A binder for this site on a bacterial MarR family transcriptional regulator has to satisfy several kinds of chemistry at once. Loops present tryptophans, aliphatic side chains and backbone groups available for hydrogen bonding, while the neighboring helices carry many charges. The problem is to cover the greasy surface without stranding those charges away from water or a partner.

The target sequence: MIKIKRIYESSGDGDGYRILVDRLWPRGISKGSAHIDVWMKEVAPSADLRKWFNHETEKWEEFTRLYTRELTENKPMLLDIKKLEKEHKTVTLLYGAKDTEHNQAQVLLKVLEKI

The starting binder, a nanobody: EVQLLESGGGLVQAGDSLRLSCAASGRTDRIATYGWFRQAPGKEREFVAAIVLGFDETYYADSVKGRFTISRDNAKNTVYLQMNSLKPEDTAIYYCAAANYVFLRGPRRRSLYDYWGQGTQVTVSS

Predicted complex (target, then binder):
């Protein structure tokens, strides 16, 4: 199972292996308090793509297409997440964005489900 | 592409010290974690130590804690393993490894290290 959770929500036993998928470290989160197992900053959208999107929801469909292309061009990272899911039964993708519907973790989840 | 080259292995007596070096070259700008692993004859490759860049955190296997020290020379792009109070049980091929991931809990998973050196033999006689 692959789950999505905002980094600012409470961690729980059902989260399994917890992966931060932001390029930048989230504000107000200390290393010790976050309960993050691994930070995969390179799986996040490229800096250029993130800046172009700039949380503008009218760009969501194009962002999804471009980020999906970035992910498929870097397949080893996706396979590493699938290995972690197999080992831990559950992986939780952690993100910092306020928008729970239009964020990079939603796209990453859909890509991971197809492989 | 990243290349890792270990050096400094050899034959020593129990109680001796040895310092391993790992020189990294190529696309090293994305590396977030360096690790040392070892493999004794007939055994699986096991975690020894790791250094997580950015947080300057170090991690050690229980069997080496207090005896081994991992460190990095930023200017030389080189990672070291200082091995003190060596025991015959430390005899193994020692491998340098690197990953593009920041491990915050348990950098012991060899499957997440993408880059590996060829290894250097350490033999500790009694």
């Amino acid at each position: 199972m692959i789950k999505i959770k905002r980094i600012y929500e409470s961690s729980g036993d059902g989260d399994g292996y917890r992966i931060l998928v932001d390029r930048l470290w989230p504000r107000g989160i200390s290393k010790g308090s976050a309960h993050i197992d691994v930070w995969m900053k390179e799986v996040a959208p490229s800096a250029d793509l993130r800046k172009w999107f700039n949380h503008e929801t009218e760009k969501w469909e194009e962002f999804t297409r471009l980020y999906t292309r970035e992910l498929t061009e870097n397949k080893p990272m996706l396979l590493d997440i699938k290995k972690l899911e197999k080992e831990h039964k559950t992986v939780t993708l952690l993100y910092g964005a306020k928008d729970t519907e239009h964020n990079q973790a939603q796209v990453l989840l859909k890509v991971l489900e197809k492989i | 592409e990243v290349q890792l080259l270990e050096s400094g292995g050899g034959l020593v007596q129990a109680g001796d010290s040895l310092r391993l070096s790992c020189a990294a070259s190529g696309r090293t700008d994305r590396i977030a974690t360096y690790g040392w692993f070892r493999q004794a004859p007939g055994k699986e490759r096991e975690f020894v130590a790791a250094i997580v860049l950015g947080f300057d955190e170090t991690y050690y296997a229980d069997s080496v804690k207090g005896r081994f020290t991992i460190s990095r020379d930023n200017a030389k792009n080189t990672v070291y393993l200082q091995m003190n109070s060596l025991k015959p049980e430390d005899t193994a091929i020692y491998y340098c490894a690197a990953a593009n991931y920041v491990f915050l809990r348990g950098p012991r998973r060899r499957s997440l290290y993408d880059y590996w050196g060829q290894g250097t033999q350490v033999t500790v006689s009694s």

Residues are numbered sequentially along each chain, not by an antibody scheme. Every structure and every effect on binding described here comes from computation rather than experiment.

In the starting model, the binder's CDR3 pairs backbone to backbone with target D37 and W39, then extends across the helical surface from target M77 to H88. CDR2 meets target W25, K31 and W39, and CDR1 reaches target E42. Each variant is made from, and compared with, the best design so far, called the parent.

The first variant combines F55K and L112Y. In the parent, F55 of CDR2 rests against target W25, K31 and W39, and L112 of CDR3 lies on target D80 and L84. The pair is predicted to weaken binding greatly. No reliable bound arrangement emerges, so there are no new contacts to read. Replacing a ring with a positive charge beside a target lysine is plausibly costly, but either substitution could be responsible.

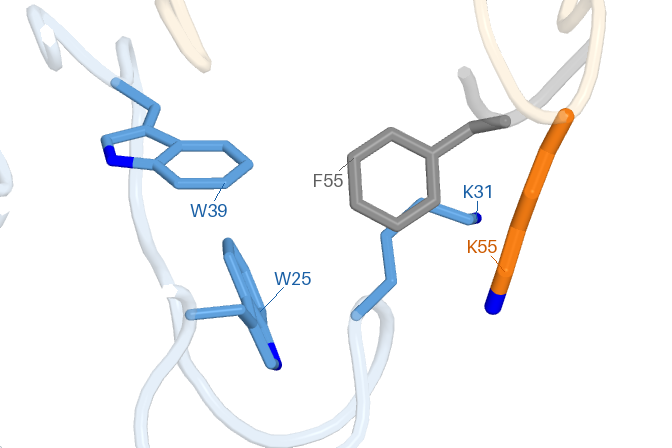
F55K beside target W25, K31 and W39, with the variant laid onto the parent's pose, the old side chain in gray, the new one in orange and target residues in blue. Here and below, any dashes link polar atoms that lie close in one sampled model; the text counts only contacts that most of the models share.

Y101F removes the hydroxyl from a CDR3 tyrosine that contacts target V38, M40, M77 and D80 and hydrogen bonds to that aspartate. This variant is predicted to bind worse. Phenylalanine keeps the same neighbors but cannot make the hydrogen bond, which is the likely cost in this parent. A new bond from binder S111 to target E87 apparently does not compensate.

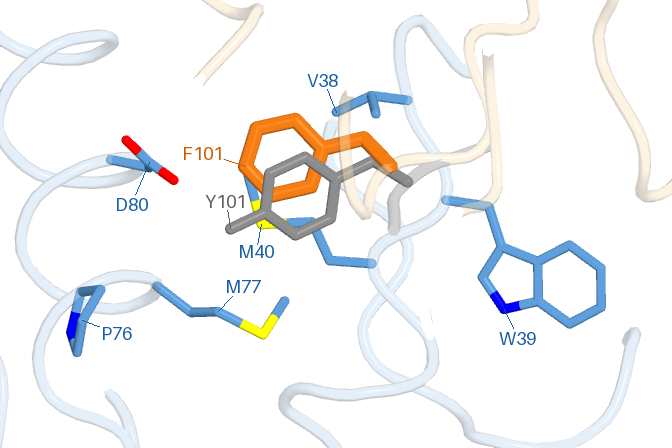
Y101F with target V38, W39, M40, P76, M77 and D80.

L104Q alters a CDR3 leucine that nestles among target W25, K31 and I36 while its backbone bonds to that of target D37. The substitution is computed to be highly unfavorable, and the binder can no longer be placed with confidence. A polar amide probably gains too little among these largely nonpolar surfaces to repay the water it must shed.

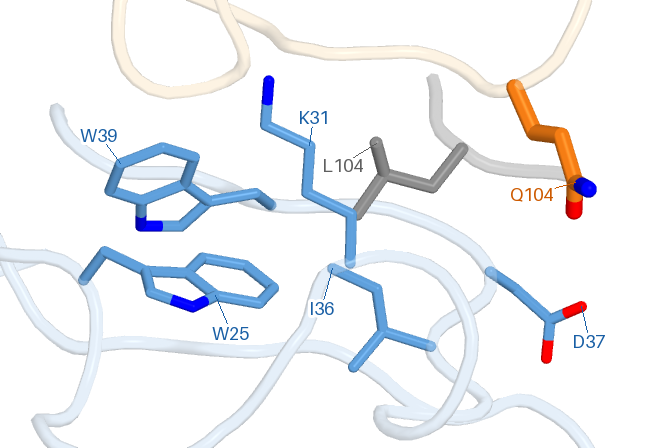
L104Q with target W25, K31, I36, D37 and W39.

S111K lengthens a CDR3 serine that only grazes target D80, K83 and E87. It is predicted to be harmful. The lysine does form a salt bridge with target E87, but binder L104 leaves target K31, binder L112 leaves target L84, and binder R105 loses its backbone bond to target D37. The new ion pair seems to come at the expense of the whole loop's fit.

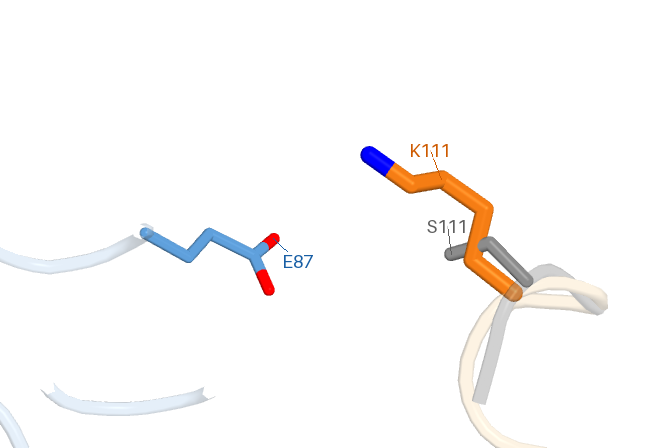
S111K and target E87, with the parent laid onto the variant's pose.

Next come E57D and D114S together. E57 in CDR2 lies against target K31 and forms a salt bridge with it, while D114 in CDR3 sits near the similarly negative target D80. The combination is predicted to strengthen binding, and this variant becomes the parent. The shorter D57 keeps the salt bridge, and S114 has no stable partner in this model. Relief of charge repulsion is a reasonable explanation, although neither substitution is tested alone.

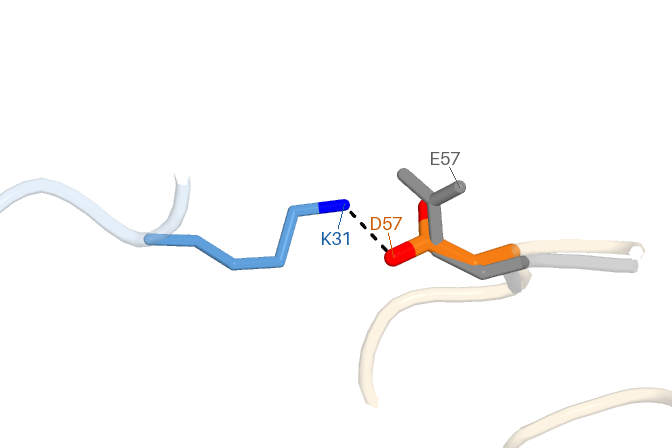
E57D next to target K31.

F103A and R109Q both change CDR3. F103 leans on target V38, and R109 covers target L84 and H88, with a salt bridge to target E87 and a hydrogen bond to the histidine. This variant is predicted to bind much worse. Both new side chains hardly reach the target. A few contacts appear elsewhere, but binder Y101 loses target M77 and its bond to target D80, and binder L112 also slips off that aspartate. The combined loss of packing and charge pairing probably accounts for the drop.

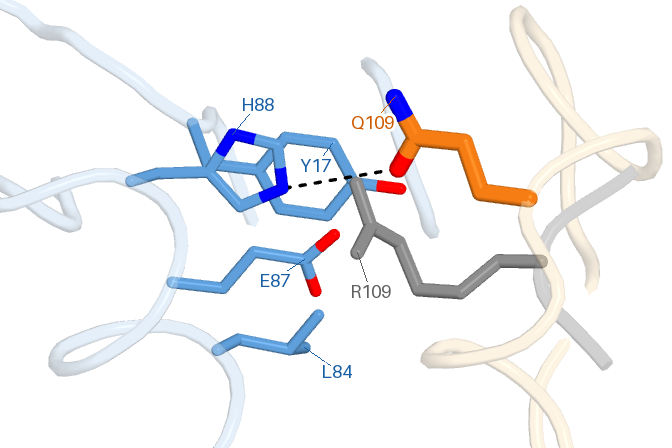
R109Q with target Y17, L84, E87 and H88.

F103H and R109L revisit the same two residues, the ring on target V38 and the arginine paired with target E87 and H88. The result is computed to be strongly unfavorable, with no trustworthy model of the complex. Leucine cannot reproduce arginine's polar interactions, and histidine is more polar than phenylalanine, but their effects cannot be separated here.

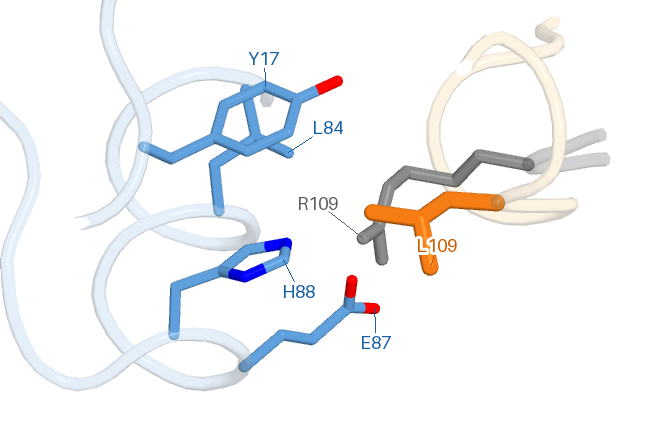
R109L with target Y17, L84, E87 and H88.

In CDR2, F55M replaces the ring that meets target W25, K31 and W39, while D57E restores the longer acid at the salt bridge to that lysine. Together they are predicted to weaken binding. M55 touches the lysine but neither tryptophan, and E57 holds no lasting contact. Binder R105 also loses its salt bridge to target D37. Since glutamate pairs with the lysine in the starting design, its failure here may follow from losing the ring.

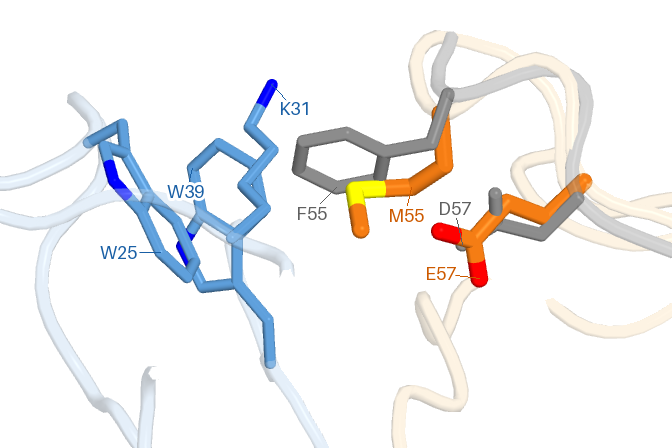
F55M and D57E with target W25, K31 and W39.

F55L changes only that ring, again at its seat against target W25, K31 and W39. Leucine is predicted to be harmful. Like methionine, it retains only the lysine, and binder D57 loses its salt bridge. Hydrophobicity alone thus appears insufficient: a broad aromatic face may be needed to reach both tryptophans and steady the adjacent ion pair.

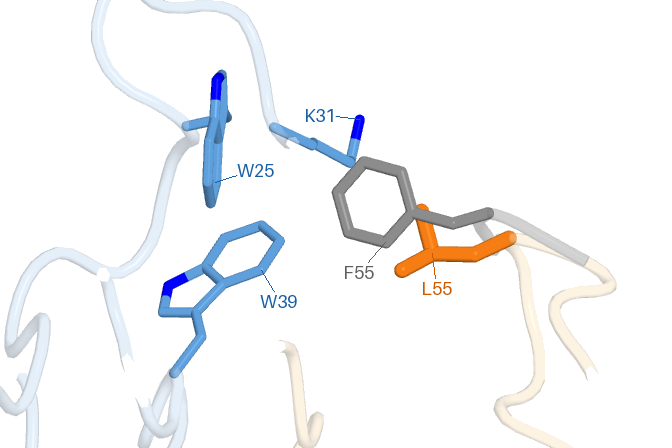
F55L with target W25, K31 and W39.

R30I and R105K replace two arginines that form salt bridges, R30 of CDR1 with target E42 and R105 of CDR3 with target D37. The pair is predicted to be harmless but brings no clear gain, so the parent stays. I30 only skims the glutamate, and K105 keeps its packing and backbone bond to the aspartate without the salt bridge. These two ion pairs may contribute little, as is common where water competes for charges.

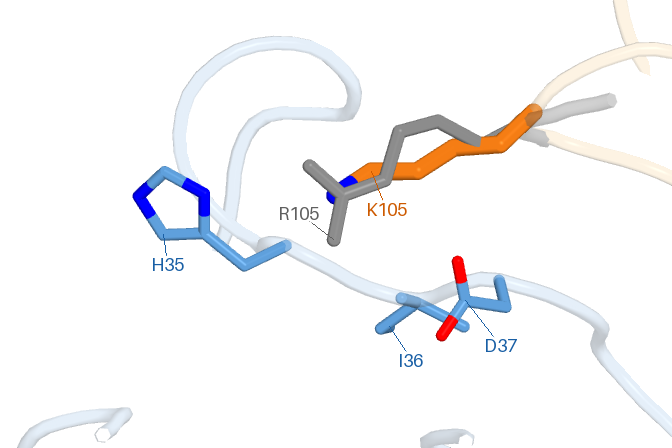
R105K with target H35, I36 and D37.

L104Y and L112I exchange two CDR3 leucines, the first among target W25, K31 and I36, the second on target D80 and L84. Binding is predicted to be far weaker. Y104 keeps the leucine's contacts, but binder F55 loses both tryptophans, binder V102 stops packing against target W39, and I112 finds no steady partner. The bulky tyrosine may push its neighbors away, though the lost packing at binder position 112 could matter as well.

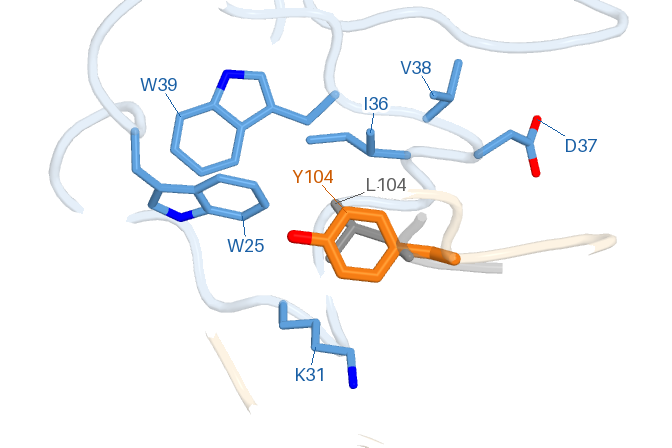
L104Y with target W25, K31, I36, D37, V38 and W39.

L104I moves a methyl branch within the side chain that sits among target W25, K31 and I36. This substitution is predicted to be helpful and is carried forward. Isoleucine has the same partners and the same backbone bond to target D37, so the contacts do not explain the gain. One possibility is that branching near the backbone suits the extended shape of this stretch.

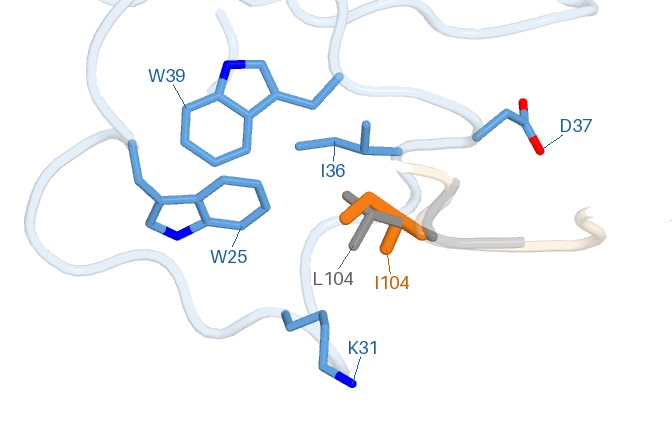
L104I with target W25, K31, I36, D37 and W39.

L112Y now appears alone, replacing the leucine on target D80 and L84. It is predicted to be very harmful. The tyrosine keeps target L84, reaches target Y17 and hydrogen bonds to target H88, but it leaves the aspartate, and binder R109 loses its own bond to that histidine. The larger ring may compete with the arginine. This substitution could therefore have contributed much of the first variant's decline.

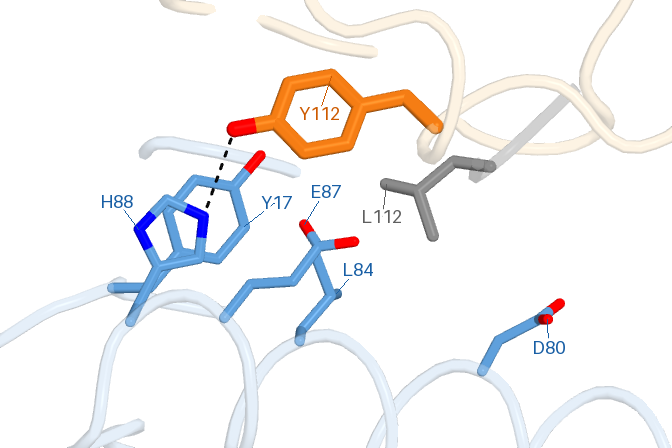
L112Y with target Y17, D80, L84, E87 and H88.

F103I puts a branched aliphatic side chain in place of the ring that leans on target V38. The variant is predicted to bind better and becomes the parent. I103 only brushes target D37 and V38. Elsewhere, binder R30 gains a hydrogen bond to target N74 and binder N100 settles against target M77, while binder Y101 gives up that methionine and its bond to target D80. The benefit may come from a resettling of the loops. Evidently the ring is dispensable, and the tyrosine's hydrogen bond is not needed in every context.

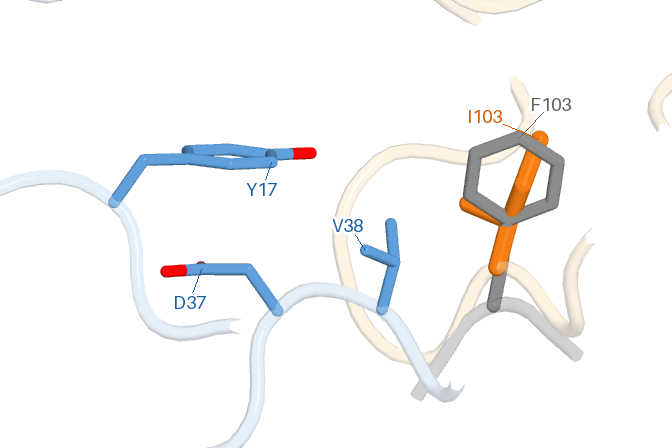
F103I with target Y17, D37 and V38.

I104L returns leucine to a position where isoleucine now contacts target W25, K31, I36, D37 and V38. The reversal is computed to be about neutral, and the parent is retained. Leucine keeps the backbone bond and packs against the first three of those residues, while binder R109 and S111 gain polar interactions with target E87. Isoleucine's earlier advantage seems to depend on its surroundings, including the residue next door.

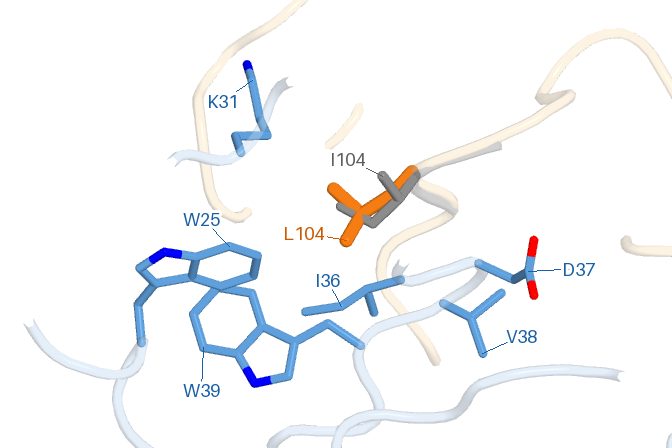
I104L with target W25, K31, I36, D37, V38 and W39.

The best design overall carries E57D, F103I, L104I and D114S: EVQLLESGGGLVQAGDSLRLSCAASGRTDRIATYGWFRQAPGKEREFVAAIVLGFDDTYYADSVKGRFTISRDNAKNTVYLQMNSLKPEDTAIYYCAAANYVIIRGPRRRSLYSYWGQGTQVTVSS

It is predicted to bind far better than the starting nanobody, and its interface is modelled with confidence. In this complex, binder S114 hydrogen bonds to target D80, where two negative charges originally faced each other.

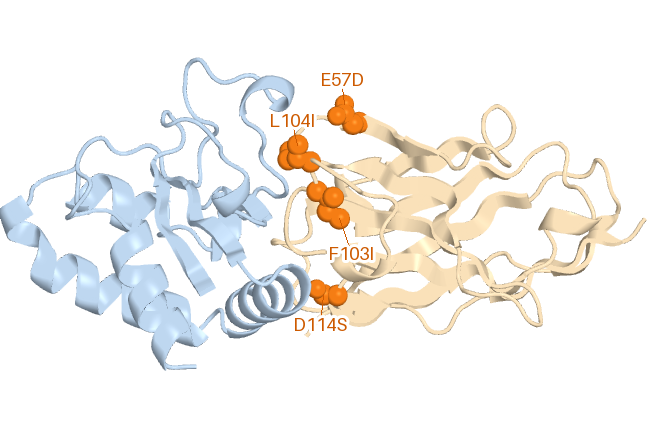
The whole final complex, with the target in pale blue, the binder in pale orange and the side chains that differ from the start as orange spheres.

The predictions favor a binder whose CDR3 positions 102, 104 and 105 pair with the backbone of target W39 and D37. Around that pairing, they favor phenylalanine at binder position 55 against the two tryptophans, isoleucine or leucine at 104, isoleucine at 103, tyrosine over phenylalanine at 101, and leucine at 112. Among the binder's polar positions, they favor an acid at 57 facing target K31 together with a small neutral residue at 114 near target D80. Arginine is the cautious choice at binder position 109, although it is only ever replaced alongside another residue and is not a steady contact in the final model. The binder's arginines at 30 and 105 appear more negotiable.

The predictions argue against glutamine at binder position 104, and possibly a large ring there, as well as nonaromatic residues at 55, lysine at 111 and tyrosine at 112. On this surface, an added salt bridge or hydrogen bond is not expected to help if it unseats the contacts around it.